Student: The target is ribosomal RNA small subunit methyltransferase G from Acidothermus cellulolyticus: MNVGSNEEAETLRHLFGVRWPLVVRYVEWLSTAGLERGLIGPAEVDRLWERHIANCAALAPLIPVDQRVIDVGSGAGLPGIVLALARPDLEVLLIEAMSRRTAFLREVVADLGLRDVTVENSRAENVACTAPVVTARAVAPLPRLVKNVAHLLEPGGVLLALKGARVWQEVHAAEHLLAKLGYQPGVEVLTVRAVAGQLTVQRDADASNDRRWATVVRVIKQ

The starting nanobody, numbered sequentially, is: QVQLVESGGGLVQAGGSLRLSCAASGSISSPYYMGWYRQAPGKQREVVATSFNGRFELYADSVKGRFTISRDNDKNTVDLQMNNLKPEDTADYYCRALTWTITEKADRYWGQGTQVTVSS

Predicted starting complex, target first:
Amino acid sequence: MNVGSNEEAETLRHLFGVRWPLVVRYVEWLSTAGLERGLIGPAEVDRLWERHIANCAALAPLIPVDQRVIDVGSGAGLPGIVLALARPDLEVLLIEAMSRRTAFLREVVADLGLRDVTVENSRAENVACTAPVVTARAVAPLPRLVKNVAHLLEPGGVLLALKGARVWQEVHAAEHLLAKLGYQPGVEVLTVRAVAGQLTVQRDADASNDRRWATVVRVIKQ
Amino acid sequence: QVQLVESGGGLVQAGGSLRLSCAASGSISSPYYMGWYRQAPGKQREVVATSFNGRFELYADSVKGRFTISRDNDKNTVDLQMNNLKPEDTADYYCRALTWTITEKADRYWGQGTQVTVSS
Repeated sequence: MNVGSNEEAETLRHLFGVRWPLVVRYVEWLSTAGLERGLIGPAEVDRLWERHIANCAALAPLIPVDQRVIDVGSGAGLPGIVLALARPDLEVLLIEAMSRRTAFLREVVADLGLRDVTVENSRAENVACTAPVVTARAVAPLPRLVKNVAHLLEPGGVLLALKGARVWQEVHAAEHLLAKLGYQPGVEVLTVRAVAGQLTVQRDADASNDRRWATVVRVIKQ
Repeated sequence: QVQLVESGGGLVQAGGSLRLSCAASGSISSPYYMGWYRQAPGKQREVVATSFNGRFELYADSVKGRFTISRDNDKNTVDLQMNNLKPEDTADYYCRALTWTITEKADRYWGQGTQVTVSS
């Protein structure tokens, strides 16, 4: 497992607790069927633990207890399945438009015994239900993402989007859209890291020398 | 069977401190989640603080900075240190635990509660 320091690897293992064997089995799904079916690229296989598992697990401290979560454009189940494994108190709906990807998701959910996870083969814009939390990773640039998921959020609900190096360009591009789409003004950019065996959330931290697990955009629906 | 036993409640003046303790008994090797909820008279039960396997903690906004949750996974105990108490913290405080096996949905357990009264 290549997540960074031995302390970070231990933090990740303990985050999942007794579900750690299911996480290992999910990584096997990603590295075999996920790769074979084109859900995970060959360059990603060498970095599954740091790029996918730890990155997606970084959302765990950002979600209140016992929430319903909609994961949009779930793909291979990222972040949705990782969240379900880290947070068994959540109810998670995985939305994915491509039938081949939803077939993979249903196989994984069944194999891992994830009874609080459901899969919907649909485009996000066609989903009628709402939730207090919506997650997304690698679905769309932020301006398009906030537009496509606004109807999925309950009043006061939160969008949590995993982002990369272009996060601030995307935030600046999206800010003018928020009011007309029914969001509160402002976008939060959060950094999640493992510090002293715990996940720590920091706003607007300098990324130049950190061992961050993720950068997360948080936007609140009015 | 798992039993959750709370202790440490009582009467305290505003600005004071209390420490609540909760112990899980029974055959729990490592509960995934232990935490504290409260219910004031005529109000719905609300979450106060939770610890997810000691890896992160969540706090209600109303108690952030004043309350600290701490957990001992070896003893299956969770404590809530409550500082700078206010009359609006008056409530019954309940311990909660969530446990599971790798093949089953998590079981949810509640304690019977301990009363905290904060007088002005």

Tutor: All structures and binding effects here are computed predictions rather than measurements.

Student: The first step is Gly54→Pro in the binder's CDR2, where the backbone hydrogen-bonds to target Gln198. What happens?

Tutor: Predicted binding is about the same, so glycine stays. Proline keeps that bond, while other polar contacts come and go, including a lost bond from binder Glu57 to target Gln198.

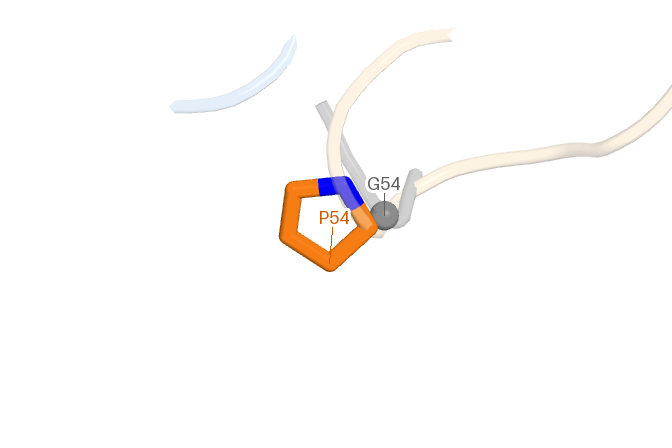
Gly54→Pro, with the old side chain gray and the new one orange; target residues are blue in close-ups, but none is near enough to appear here. Only one of the repeated predictions is pictured each time, with dashes for its possible hydrogen bonds; the text goes by what most predictions agree on, which may be fewer bonds.

Student: In CDR3, Trp100 lies against target Arg19 and Pro88. What about Trp100→Phe?

Tutor: The model sees little difference, and tryptophan stays. Phenylalanine touches target Val18 and Arg19, so a smaller aromatic ring seems adequate.

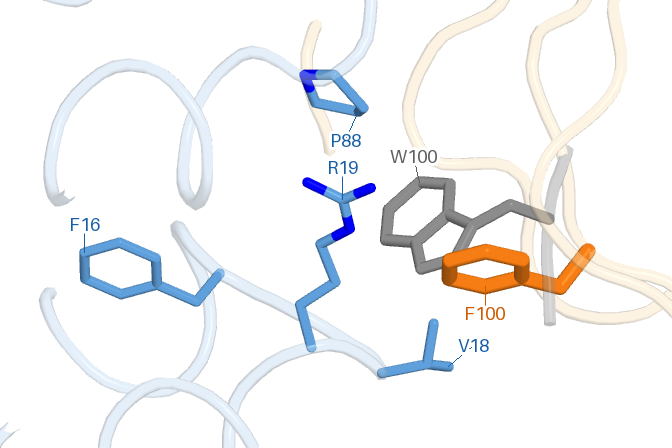
Trp100→Phe, with target Phe16, Val18, Arg19 and Pro88.

Student: Phe52 in CDR2 contacts target Val65 and Arg87. How does Phe52→Pro fare?

Tutor: Predicted binding is much weaker, and the swap is dropped. The nanobody cannot be placed reliably, so there are no new contacts to read. Proline may both remove useful packing and distort the backbone.

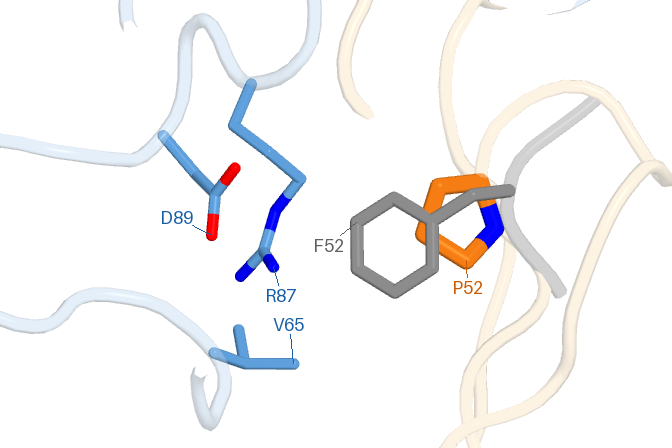
Phe52→Pro, with target Val65, Arg87 and Asp89.

Student: And Glu57→Trp, replacing the CDR2 glutamate that hydrogen-bonds to target Gln198?

Tutor: That is predicted to impair binding, so glutamate remains. Tryptophan rests against Gln198 without the hydrogen bond, and binder Gly54 loses its own bond to that residue. The bulky ring probably disturbs the local fit.

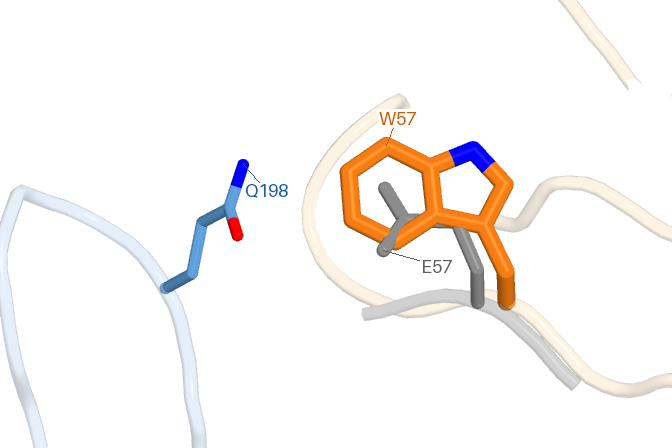
Glu57→Trp, with target Gln198.

Student: Arg55 in CDR2 touches target His14 and Leu15 and hydrogen-bonds to the backbones of Gly197 and Leu199. What does Arg55→Lys do?

Tutor: It is computed to be unfavorable and is set aside. Lysine keeps the charge, both bonds and the His14 contact, but loses Leu15, suggesting that this nonpolar contact matters.

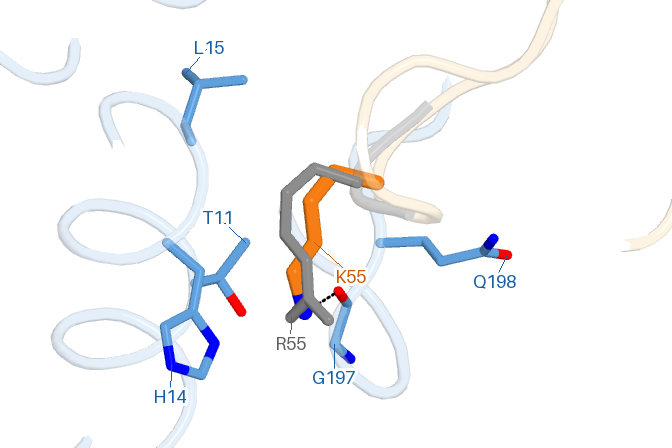
Arg55→Lys, with target His14, Leu15 and Gly197.

Student: Its neighbor Phe56 sits among target Leu15, Ala60, Pro61 and Leu199. What about Phe56→Leu?

Tutor: By the model, that design is far less likely to bind, so phenylalanine stays. Leucine touches target Pro61, Leu199, Thr200 and Val201, leaving Leu15 and Ala60. The nanobody shifts, and its Val47, Thr50 and Phe52 all lose target Val65. The ring appears to anchor the whole arrangement.

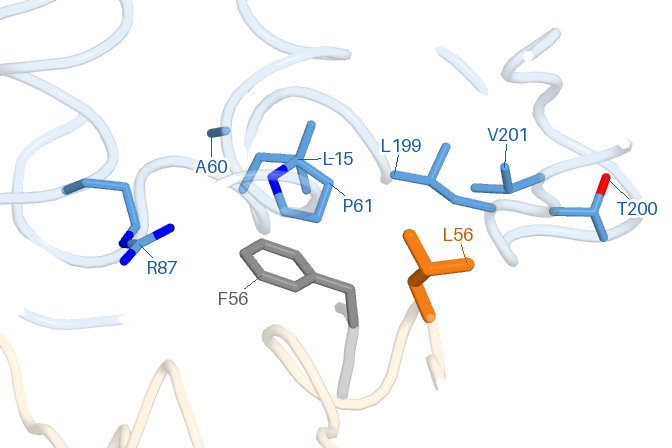
Phe56→Leu, with target Leu15, Ala60, Pro61 and Leu199.

Student: Back at the arginine beside target His14 and Leu15, what comes of Arg55→Val?

Tutor: Predicted binding is stronger, making this the best design so far. Valine nestles against target His14, Leu15 and Leu199 and keeps the backbone bond to Leu199. The Gly197 bond goes, as does binder Arg108's salt bridge to target Asp66. A compact hydrophobic side chain probably suits those two leucines better than a long charged one.

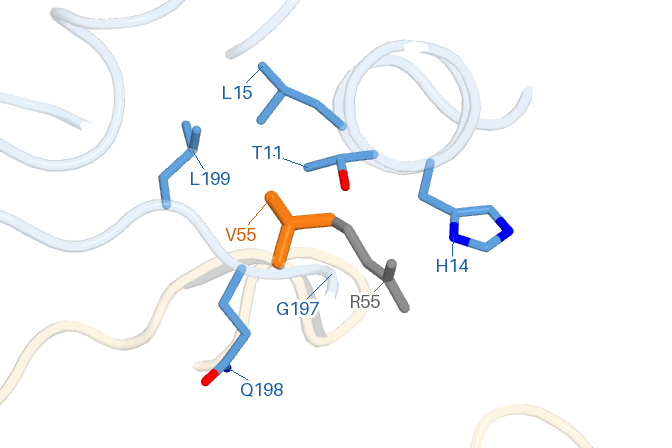
Arg55→Val, with target His14, Leu15, Gly197 and Leu199.

Student: With valine now against those target leucines and His14, what does Val55→Glu do?

Tutor: It is predicted to weaken binding greatly, so valine is retained. Glutamate keeps His14 and the backbone bond but packs against neither leucine. Its charge is probably costly beside this nonpolar patch.

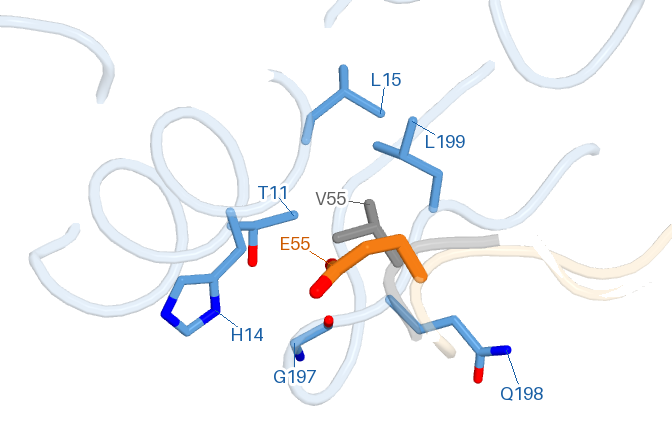
Val55→Glu, with target His14, Leu15 and Leu199.

Student: What if Phe52→Gln replaces the ring against target Val65 and Arg87?

Tutor: Predicted binding is weaker, and the swap is discarded. Glutamine hydrogen-bonds to the backbone of target Ala86 but gives up the ring's contacts, and binder Leu98 loses target Asp89. The new bond apparently cannot repay the lost packing.

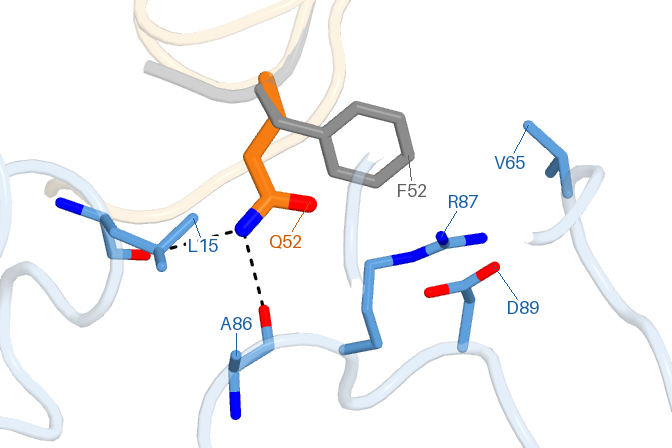
Phe52→Gln, with target Val65, Ala86, Arg87 and Asp89.

Student: Ala106 in CDR3 has no consistent contact with the target. How about Ala106→Pro?

Tutor: The computed effect is roughly neutral, so alanine stays. Proline reaches target Pro88, but that contact brings no evident benefit.

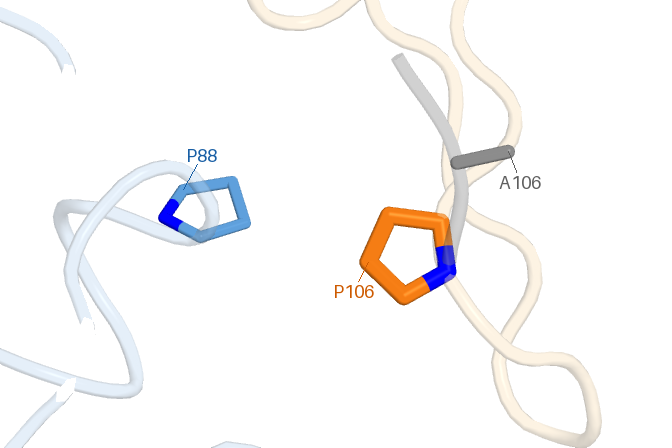
Ala106→Pro, with target Pro88.

Student: In the best design so far, Phe56 touches target Leu15, Ala60 and Pro61. What follows from Phe56→Ser?

Tutor: It is computed to be highly unfavorable and is not kept. Serine contacts target Pro61 and Leu199, while the nanobody shifts and the same Val65 contacts disappear as with leucine. This supports the idea that the large ring seats the binder.

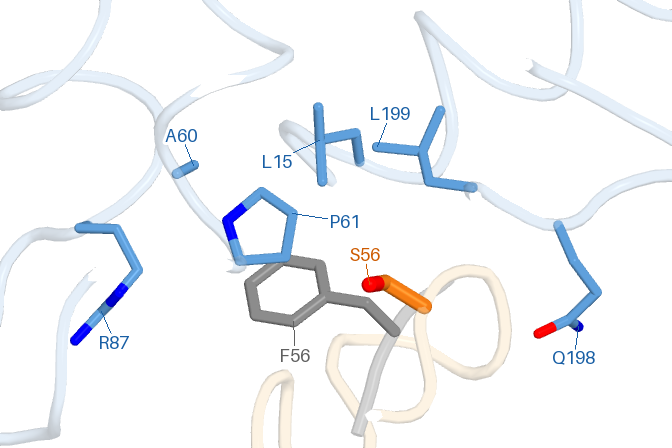
Phe56→Ser, with target Leu15, Ala60, Pro61 and Leu199.

Student: Tyr32 in CDR1 leans on target Ala86 and Pro88 and hydrogen-bonds to the Ala86 backbone. What about Tyr32→Asp?

Tutor: Predicted binding hardly changes, and tyrosine remains. Aspartate bonds to the backbone of target Val18 instead, perhaps offsetting the lost contacts.

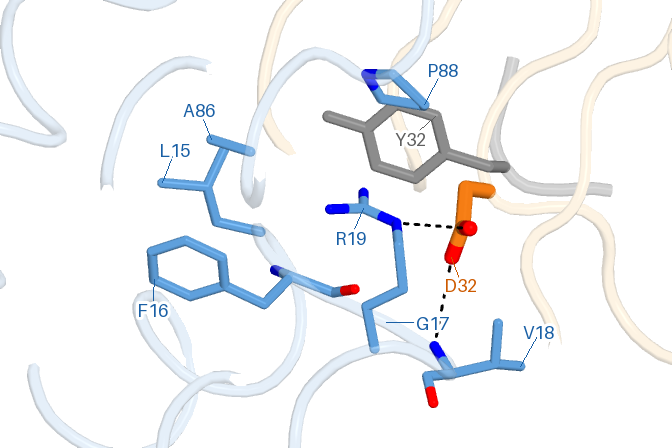
Tyr32→Asp, with target Val18, Ala86 and Pro88.

Student: The next step, Glu57→Thr, revisits the glutamate bonded to target Gln198. Does it matter?

Tutor: The design is about as likely to bind, by the model, so glutamate stays. Threonine makes no lasting target contact. The glutamate's bond thus looks dispensable, and tryptophan's penalty more likely comes from its bulk.

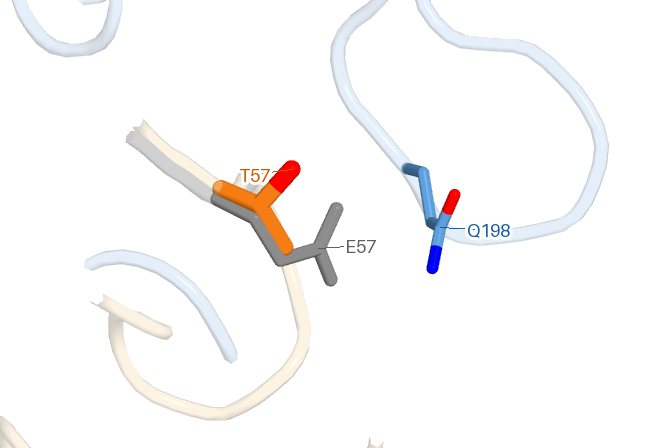
Glu57→Thr, with target Gln198.

Student: And Phe52→Asp, at the ring touching target Val65 and Arg87?

Tutor: That is predicted to impair binding severely, and phenylalanine is kept. Aspartate only grazes target Leu15 and Arg87, while binder Tyr32 loses target Pro88 and binder Val47 loses target Val65. Even near an arginine, a short acid seems a poor substitute for a broad hydrophobic surface.

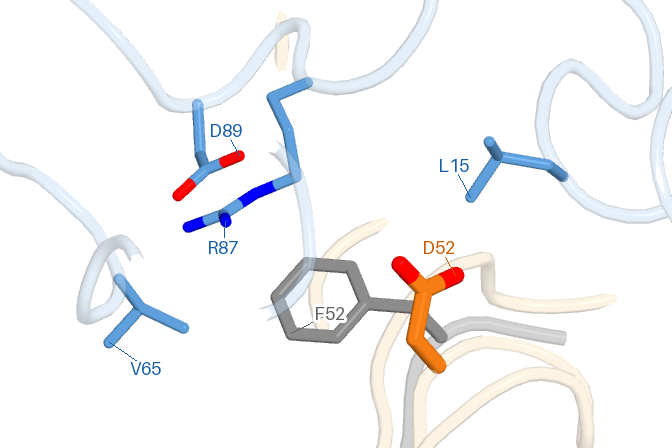
Phe52→Asp, with target Leu15, Val65 and Arg87.

Student: Tyr33 in CDR1 also rests on target Val65. What does Tyr33→Glu do?

Tutor: It is predicted to strengthen binding and joins Val55 in the best design so far. Glutamate itself has no stable target contact, and binder Thr50 loses Val65. However, binder Ala106 now meets target Pro88, and binder Arg108 regains its salt bridge to target Asp66 and bonds to the backbone of target Asp89. The benefit may be indirect, through the positioning of CDR3, though the contacts do not settle the cause.

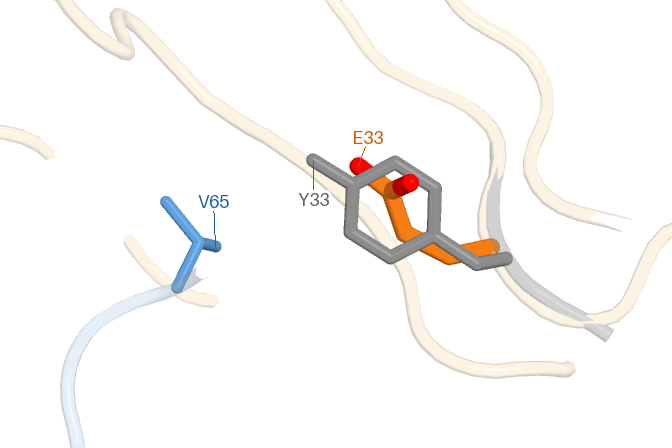
Tyr33→Glu, with target Val65.

Student: Leu58 in CDR2 lies against target Pro61 and Pro64. How does Leu58→Gln compare?

Tutor: Predicted binding is similar, so leucine stays. Glutamine hydrogen-bonds to the backbones of target Pro61 and Ile63, apparently an even trade for the packing.

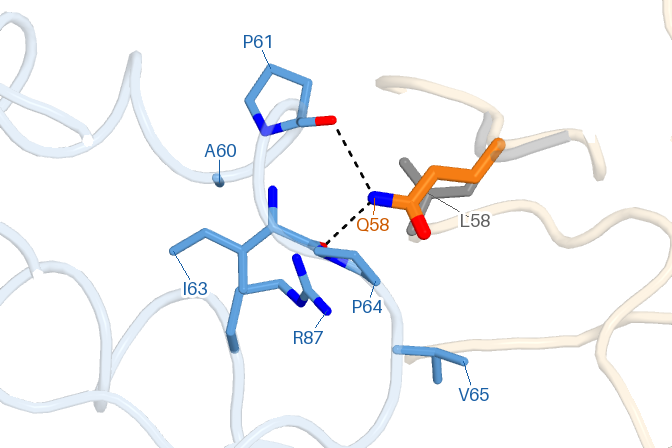
Leu58→Gln, with target Pro61, Ile63 and Pro64.

Student: Which design comes out best overall?

Tutor: The one carrying Tyr33→Glu + Arg55→Val, whose predicted binding is much stronger than the starting nanobody's, with a confidently modelled interface: QVQLVESGGGLVQAGGSLRLSCAASGSISSPYEMGWYRQAPGKQREVVATSFNGVFELYADSVKGRFTISRDNDKNTVDLQMNNLKPEDTADYYCRALTWTITEKADRYWGQGTQVTVSS

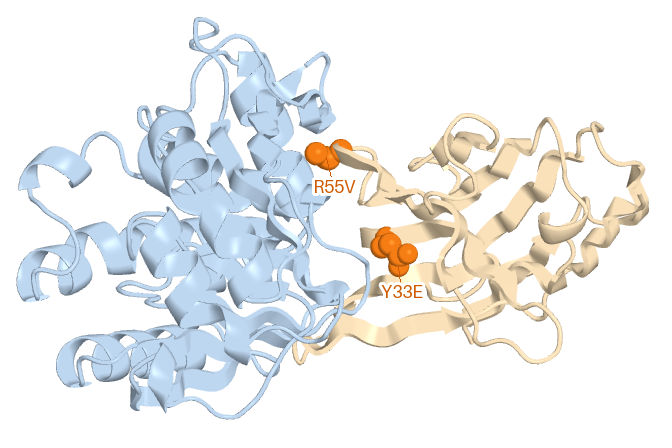
The whole final complex, with the target pale blue, the binder pale orange and the side chains of Tyr33→Glu + Arg55→Val as orange spheres.

Student: So what does this target want from a binder?

Tutor: The predictions favor a hydrophobic core of contacts from CDR2. That means phenylalanine at 52 against target Val65 and Arg87, phenylalanine at 56 against target Leu15, Ala60 and Pro61, and a compact nonpolar residue such as valine at 55, touching target Leu15 and pairing its backbone with target Leu199. They also favor glutamate over tyrosine at binder position 33, in a design where binder Arg96 and Arg108 both form salt bridges to target Asp66.

Binder positions 32, 54, 58, 100 and 106 each tolerate the one alternative tried, and 57 accepts threonine. The predictions argue against giving up either phenylalanine ring, putting a charge at 55 or placing bulky tryptophan at 57. A new hydrogen bond alone is no assurance of stronger predicted binding, especially when it costs hydrophobic packing.